The target is an SCP2 domain-containing protein from Bacillales.

Target sequence: MNHELFSVEWVEQVEKEMKKGPSLERKNSVEPNYWNWIENCKKNLNIKLALVMKNDDGQNDRYAYFNIKEGEVVNGYIGTFEERGSADVVLSGTKADWIEVIEGPRNLTQNMMYRKIKLAQGNIHFFFRNIYYFVELLRCGLRVPIQEKLTSS

Starting minibinder sequence: SEDDYLAEEALDEFLELIVEYYNSKDAGGDKESLDKLREKLREFVEKNGNPAFKEIAKKILEDP

Every complex described here is a computed model, and every binding outcome is a prediction drawn from those models, not a measurement.

## Mutant 1: Leu11Tyr + Glu16Ala

Q: In the binder's first helix, Leu11 rests against the target's Thr109, Gln110 and Met113, while Glu16 only grazes its Tyr132. What verdict would you give Leu11Tyr + Glu16Ala?

A: Unfavourable; predicted binding goes down. Tyr11 still meets Gln110 and Met113 and hydrogen-bonds to the Thr109 backbone, while Ala16 stays peripheral. The ring may be too bulky, but neither substitution is isolated.

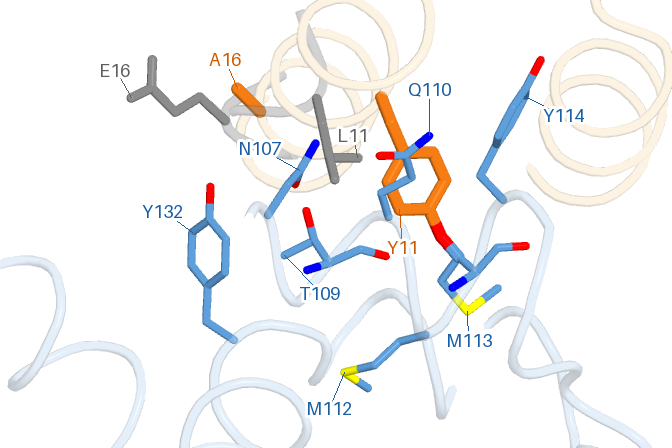
Leu11Tyr + Glu16Ala near target Thr109, Gln110, Met113 and Tyr132, with old side chains gray, new ones orange and target residues blue. Only one of the repeated predictions is pictured each time, with dashes for its possible hydrogen bonds; some don't hold up in repeat predictions, and the text doesn't count them.

## Mutant 2: Leu15Phe

Q: One turn along, binder Leu15 lies against the target's Phe128, Ile131 and Tyr132. Is Leu15Phe predicted to strengthen or weaken binding?

A: Predicted to weaken it greatly. The binder no longer docks reliably, perhaps because this hydrophobic patch cannot accommodate a rigid ring.

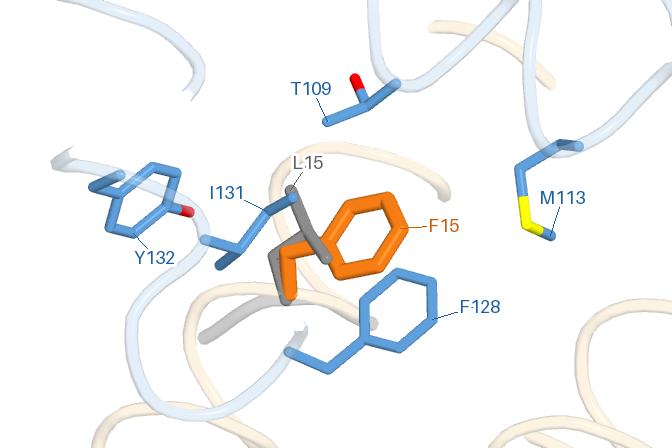
Leu15Phe with target Phe128, Ile131 and Tyr132.

## Mutant 3: Glu8Leu + Asn50Ala

Q: Binder Glu8 leans on target Gln110, and Asn50, in a binder loop, has no lasting target contact. Would you keep Glu8Leu + Asn50Ala or drop it?

A: Drop it; predicted binding suffers badly, and the pose becomes uncertain. Leucine may suit a polar neighbour poorly, or the loop may need its asparagine.

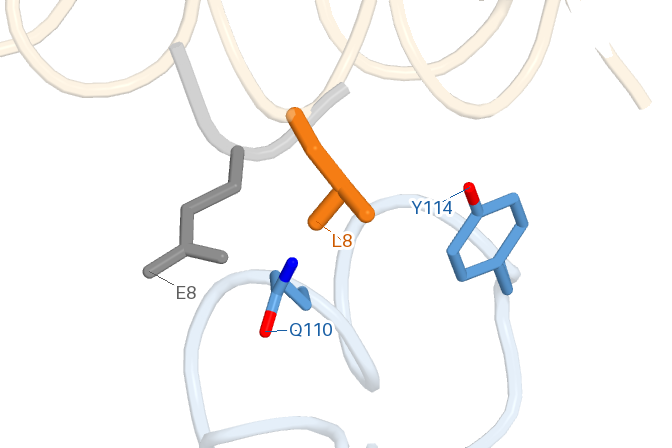
Glu8Leu, laid onto the parent's pose, near target Gln110 and Tyr114.

## Mutant 4: Tyr22Ile

Q: Tyr22, in the binder's first helix, hydrogen-bonds to target His125 and nestles against His125, Phe128 and Arg129. What is your verdict on Tyr22Ile?

A: Very unfavourable; predicted binding falls sharply, with no dependable pose. Isoleucine lacks both the hydroxyl and the broad ring that probably anchor this spot.

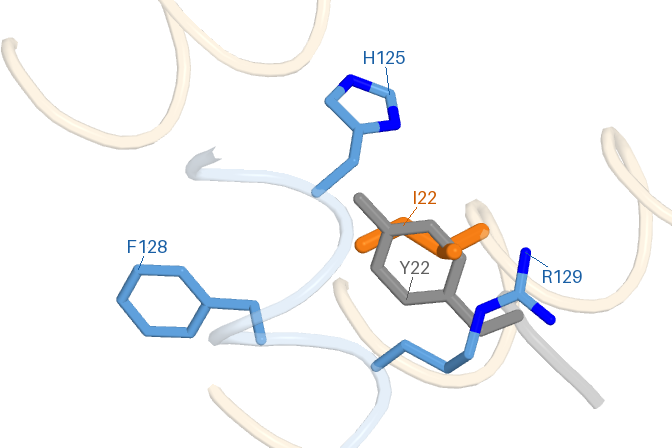
Tyr22Ile with target His125, Phe128 and Arg129.

## Mutant 5: Phe53Trp + Lys59Leu

Q: In the binder's third helix, Phe53 makes no consistent target contact and Lys59 touches target Ile124. Should Phe53Trp + Lys59Leu strengthen or weaken predicted binding?

A: It is predicted to weaken it greatly. Yet Trp53 reaches Met113, Leu59 retains Ile124, and binder Leu15 gains target Thr109. These contacts do not explain the loss.

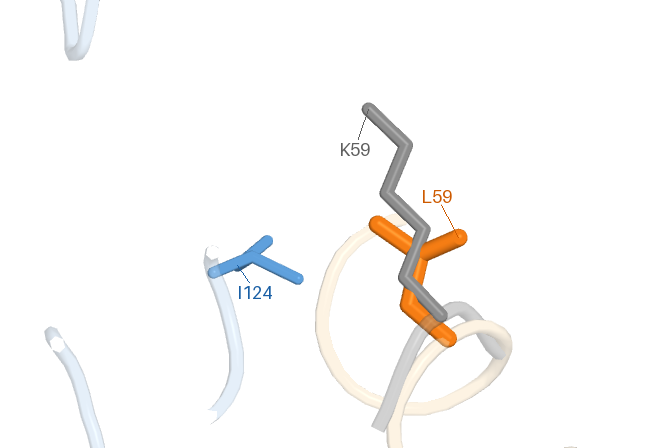
Lys59Leu beside target Ile124.

## Mutant 6: Leu11Ile

Q: Binder Leu11 sits against target Thr109, Gln110 and Met113. Would you keep or drop Leu11Ile?

A: Keep it; predicted binding improves, and this becomes the parent sequence. Ile11 has the same partners, while binder Leu6 now touches target Met113 and makes a backbone hydrogen bond to Tyr114. Branching nearer the backbone may seat this end of the helix better.

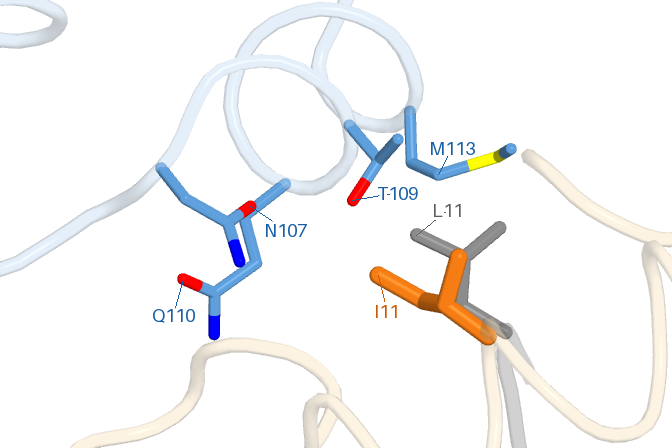
Leu11Ile with target Thr109, Gln110 and Met113.

## Mutant 7: Leu15Ile

Q: In the new parent, binder Leu15 contacts target Phe128 and Ile131. What verdict would you give Leu15Ile?

A: Unfavourable; predicted binding goes down. Ile15 adds Thr109 and Tyr132, but binder Tyr5 loses target Arg106 and Tyr114, and Leu6 loses its backbone hydrogen bond to Gln110. The altered shape may nudge the helix out of place.

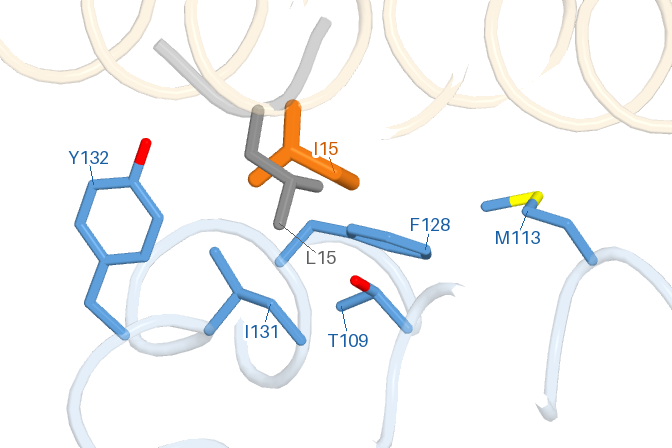
Leu15Ile with target Thr109, Phe128, Ile131 and Tyr132.

## Mutant 8: Glu8Asp + Pro64Glu

Q: Binder Glu8 now hydrogen-bonds to target Asn107, and the terminal Pro64 brushes target His125. Is Glu8Asp + Pro64Glu predicted to strengthen or weaken binding?

A: Predicted to weaken it. Asp8 bonds to Gln110 instead, and Glu64 remains marginal. Binder Tyr5 lets go of Arg106, and Leu6 of Gln110. Aspartate's shorter reach could be responsible, though it is not tested alone.

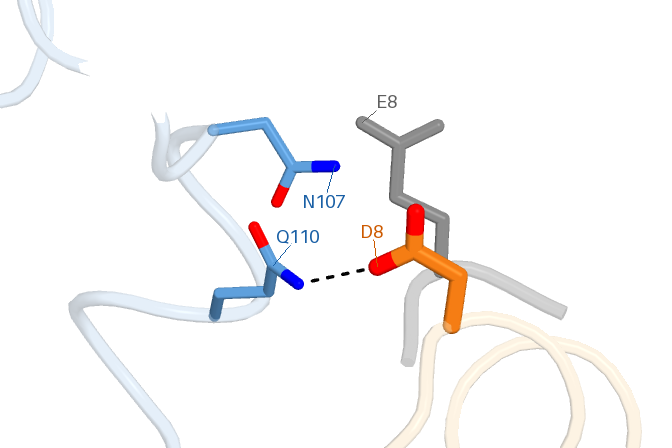
Glu8Asp with target Asn107 and Gln110.

## Mutant 9: Ala7Lys + Ala52Thr

Q: Binder Ala7 skims target Gln110, while Ala52, in the third helix, touches target Met113. Would you keep or drop Ala7Lys + Ala52Thr?

A: Either way; predicted binding hardly shifts, so the parent stays. Lys7 remains at the fringe. Thr52 keeps the Met113 contact and hydrogen-bonds to its backbone, without an evident net gain.

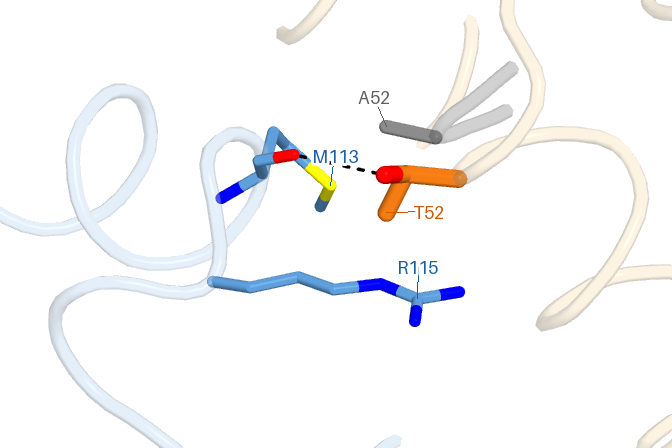
Ala52Thr with target Met113 and Arg115.

## Mutant 10: Ala7Lys

Q: Binder Ala7 makes only glancing contact with target Gln110. What is your verdict on Ala7Lys alone?

A: Neutral; predicted binding is flat, and the parent stays. Lysine scarcely meets Gln110 either, and probably faces solvent. This suggests that Thr52 also contributes little in the previous mutant.

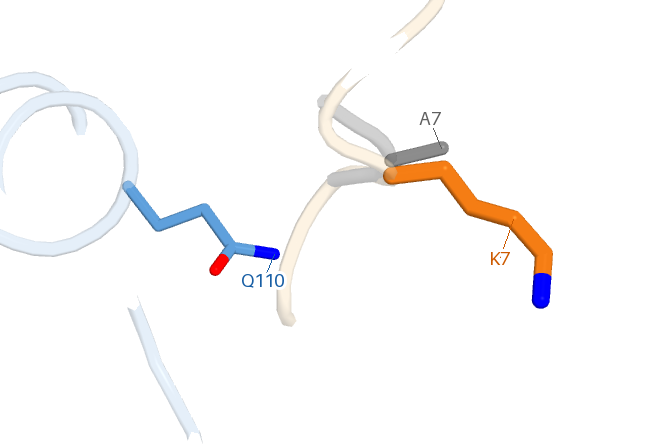
Ala7Lys near target Gln110.

## Mutant 11: Leu15His

Q: Binder Leu15 lies against target Phe128 and Ile131. Is Leu15His predicted to strengthen or weaken binding?

A: Predicted to weaken it greatly, leaving the binder's placement uncertain. A polar ring likely mismatches this greasy surface in both shape and chemistry.

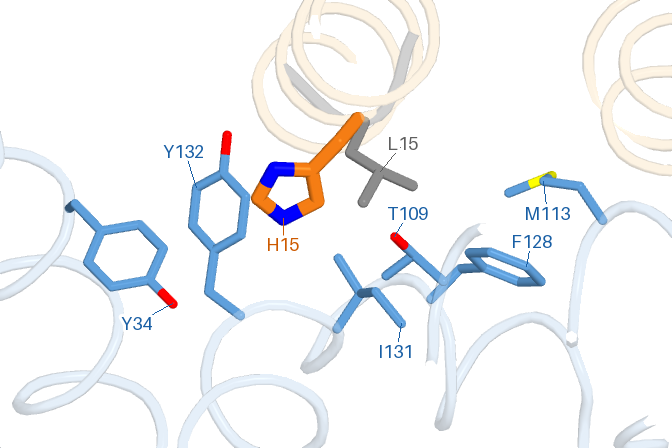
Leu15His, laid onto the parent's pose, near target Phe128, Ile131 and Tyr132.

## Mutant 12: Tyr22Ala

Q: Binder Tyr22 spans target His125, Phe128 and Arg129, hydrogen-bonding to the histidine. Would you keep or drop Tyr22Ala?

A: Drop it; predicted binding suffers badly, and no trustworthy pose emerges. Like isoleucine, alanine presumably cannot replace the ring's coverage or its hydrogen bond.

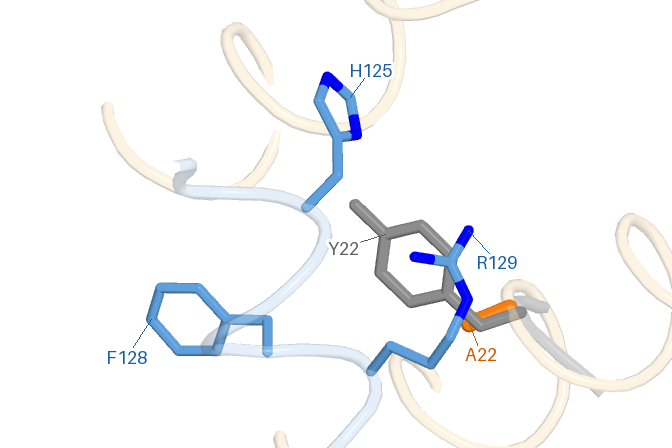
Tyr22Ala, laid onto the parent's pose, near target His125, Phe128 and Arg129.

## Mutant 13: Asp4Tyr + Phe14Leu

Q: In the binder's first helix, Asp4 makes a backbone hydrogen bond to target Tyr114, and Phe14 touches target Met113. What verdict would you give Asp4Tyr + Phe14Leu?

A: Very unfavourable; predicted binding falls sharply. Leu14 retains Met113 and Leu15 gains Thr109, but Tyr4 has no stable partner. Binder Tyr5 loses Arg106, and Leu6 its backbone bonds to Gln110 and Tyr114. Either substitution could be loosening the start of the helix.

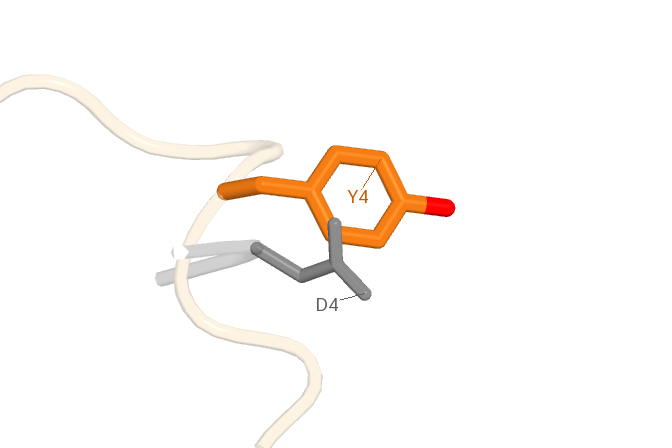
Asp4Tyr, with no target residue close enough to be drawn.

## Mutant 14: Leu15Gln

Q: Binder Leu15 covers target Phe128 and Ile131. Should Leu15Gln strengthen or weaken predicted binding?

A: It is predicted to weaken it greatly, and the docking becomes unreliable. Glutamine is near leucine in size, but burying its amide against nonpolar side chains is probably costly.

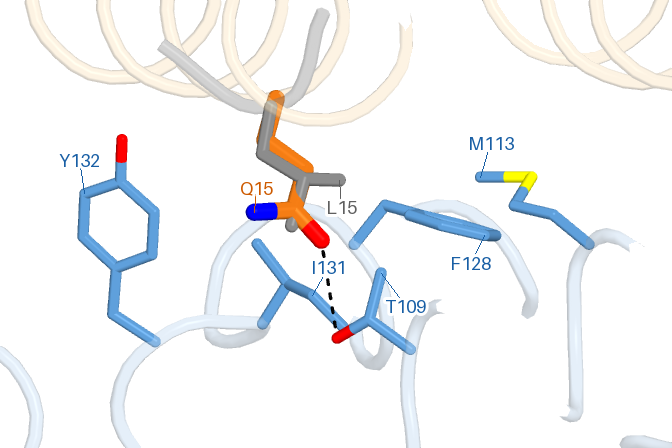
Leu15Gln with target Phe128, Ile131 and Tyr132.

## Mutant 15: Ile11Val + Ala52Asp

Q: Binder Ile11 meets target Thr109, Gln110 and Met113, and binder Ala52 also touches Met113. Would you keep or drop Ile11Val + Ala52Asp?

A: Drop it; predicted binding suffers. Val11 keeps the same partners, and Asp52 trades Met113 for a salt bridge with target Arg115. Binder Leu15 gains Thr109, while Asp4 loses its bond to Tyr114. Reduced nonpolar contact from either substitution may outweigh the new charge pair.

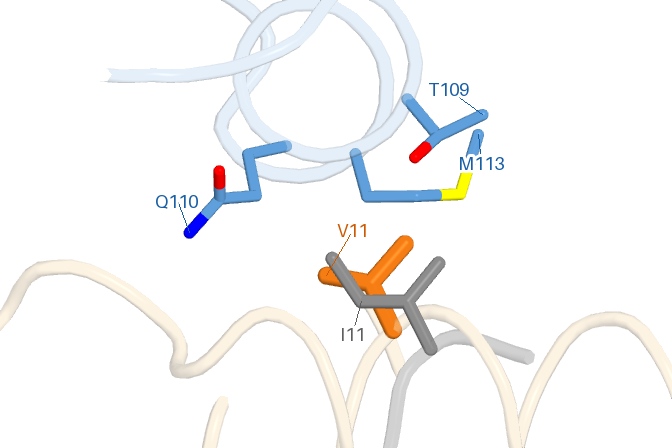
Ile11Val with target Thr109, Gln110 and Met113.

## Mutant 16: Leu15Tyr

Q: Binder Leu15 rests on target Phe128 and Ile131. What is your verdict on Leu15Tyr?

A: Very unfavourable; predicted binding falls sharply. Tyr15 additionally reaches Thr109, Met113 and Tyr132, and the backbone of binder Glu16 bonds to Tyr132. As with phenylalanine, the ring probably crowds the site, so wider contact need not mean better fit.

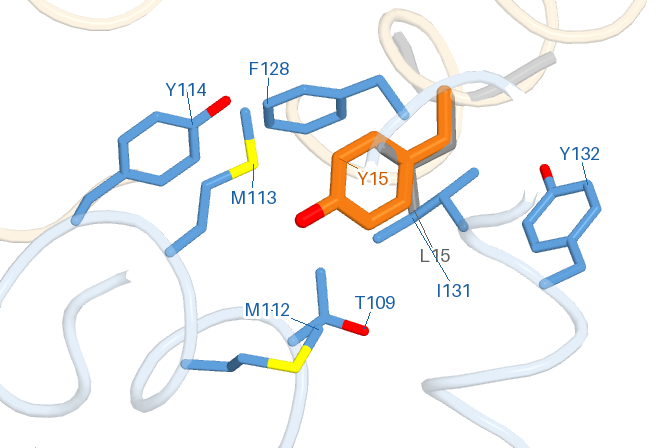
Leu15Tyr with target Thr109, Met113, Phe128, Ile131 and Tyr132.

## Mutant 17: Glu16His + Ala52Thr

Q: Binder Glu16 grazes target Tyr132, and binder Ala52 touches target Met113. Is Glu16His + Ala52Thr predicted to strengthen or weaken binding?

A: Predicted to strengthen it, making this the parent sequence. His16 stays peripheral. Thr52 lies against Met113 and hydrogen-bonds to both its backbone and target Arg115. The Arg115 bond may help, but Thr52 brings no gain alongside Lys7, so neither substitution can take sole credit.

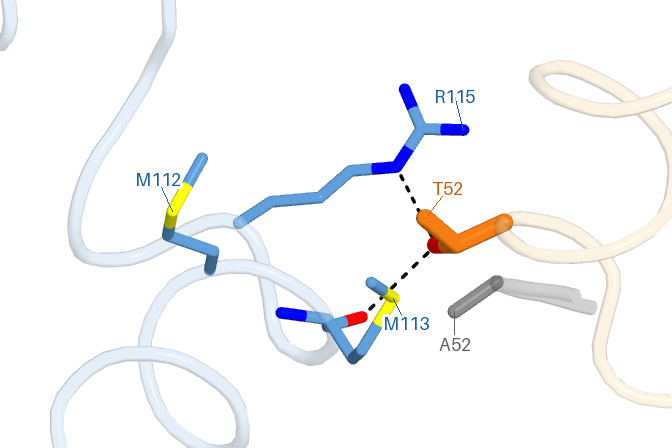
Ala52Thr with target Met112, Met113 and Arg115.

## Mutant 18: Ala7Ser + His16Phe

Q: Binder Ala7 now has no persistent target contact, and His16 just brushes target Tyr132. Would you keep or drop Ala7Ser + His16Phe?

A: Either way; predicted binding hardly shifts, and the parent stays. Ser7 skims Gln110 and Phe16 skims Tyr132, so both probably lie too far out to matter much.

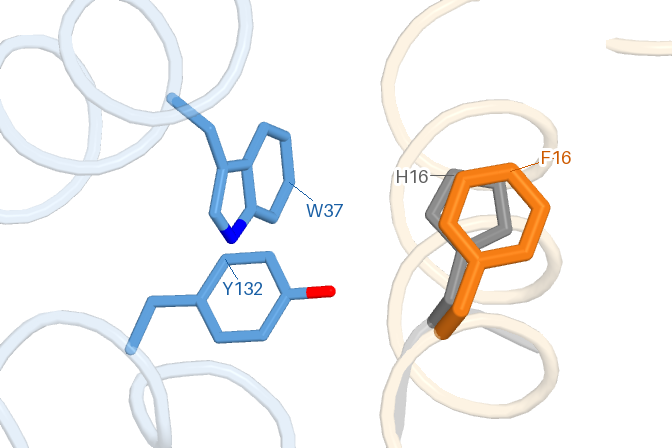
His16Phe near target Trp37 and Tyr132.

## What the predictions favor

The best design is mutant 17, carrying Leu11Ile + Glu16His + Ala52Thr. It has a confidently modelled interface and is predicted to bind far better than the start.

Final sequence: SEDDYLAEEAIDEFLHLIVEYYNSKDAGGDKESLDKLREKLREFVEKNGNPTFKEIAKKILEDP

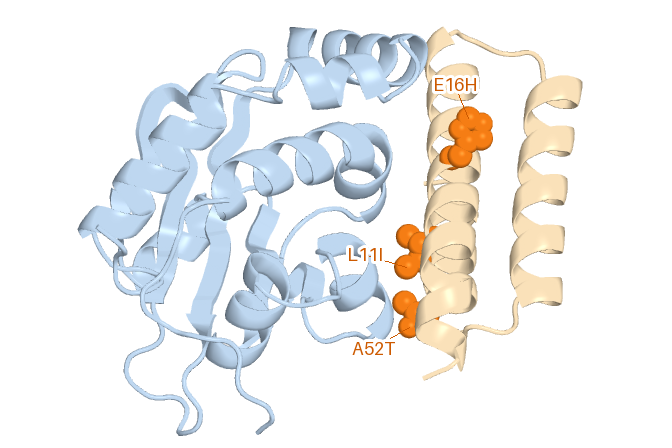
The final complex, with the target pale blue, the binder pale orange and side chains that differ from the start as orange spheres.

The predictions favor a closely fitted nonpolar stripe on the binder's first helix: isoleucine at 11 against target Thr109, Gln110 and Met113, and leucine at 15 against Thr109, Phe128 and Ile131. Binder Phe14, Ile18 and Val19 extend it over target Met113, Phe128, Trp37 and Tyr132. Position 22 favors tyrosine, with its ring against His125, Phe128 and Arg129 and a hydrogen bond to His125.

The third helix adds Phe53, Ile56 and Ile60 over target Met113 and Phe128. Polar partners line the edges: binder Thr52 bonds to the Met113 backbone and Arg115, while Glu55 and Asp26 form salt bridges with Arg115 and Arg129, respectively. Binder positions 7 and 16 appear more tolerant.

The predictions discourage rings, polar groups and even isoleucine at 15, aliphatic replacements for Tyr22, and changes that loosen the start of the first helix. They favor matching the target's shape over simply adding contacts.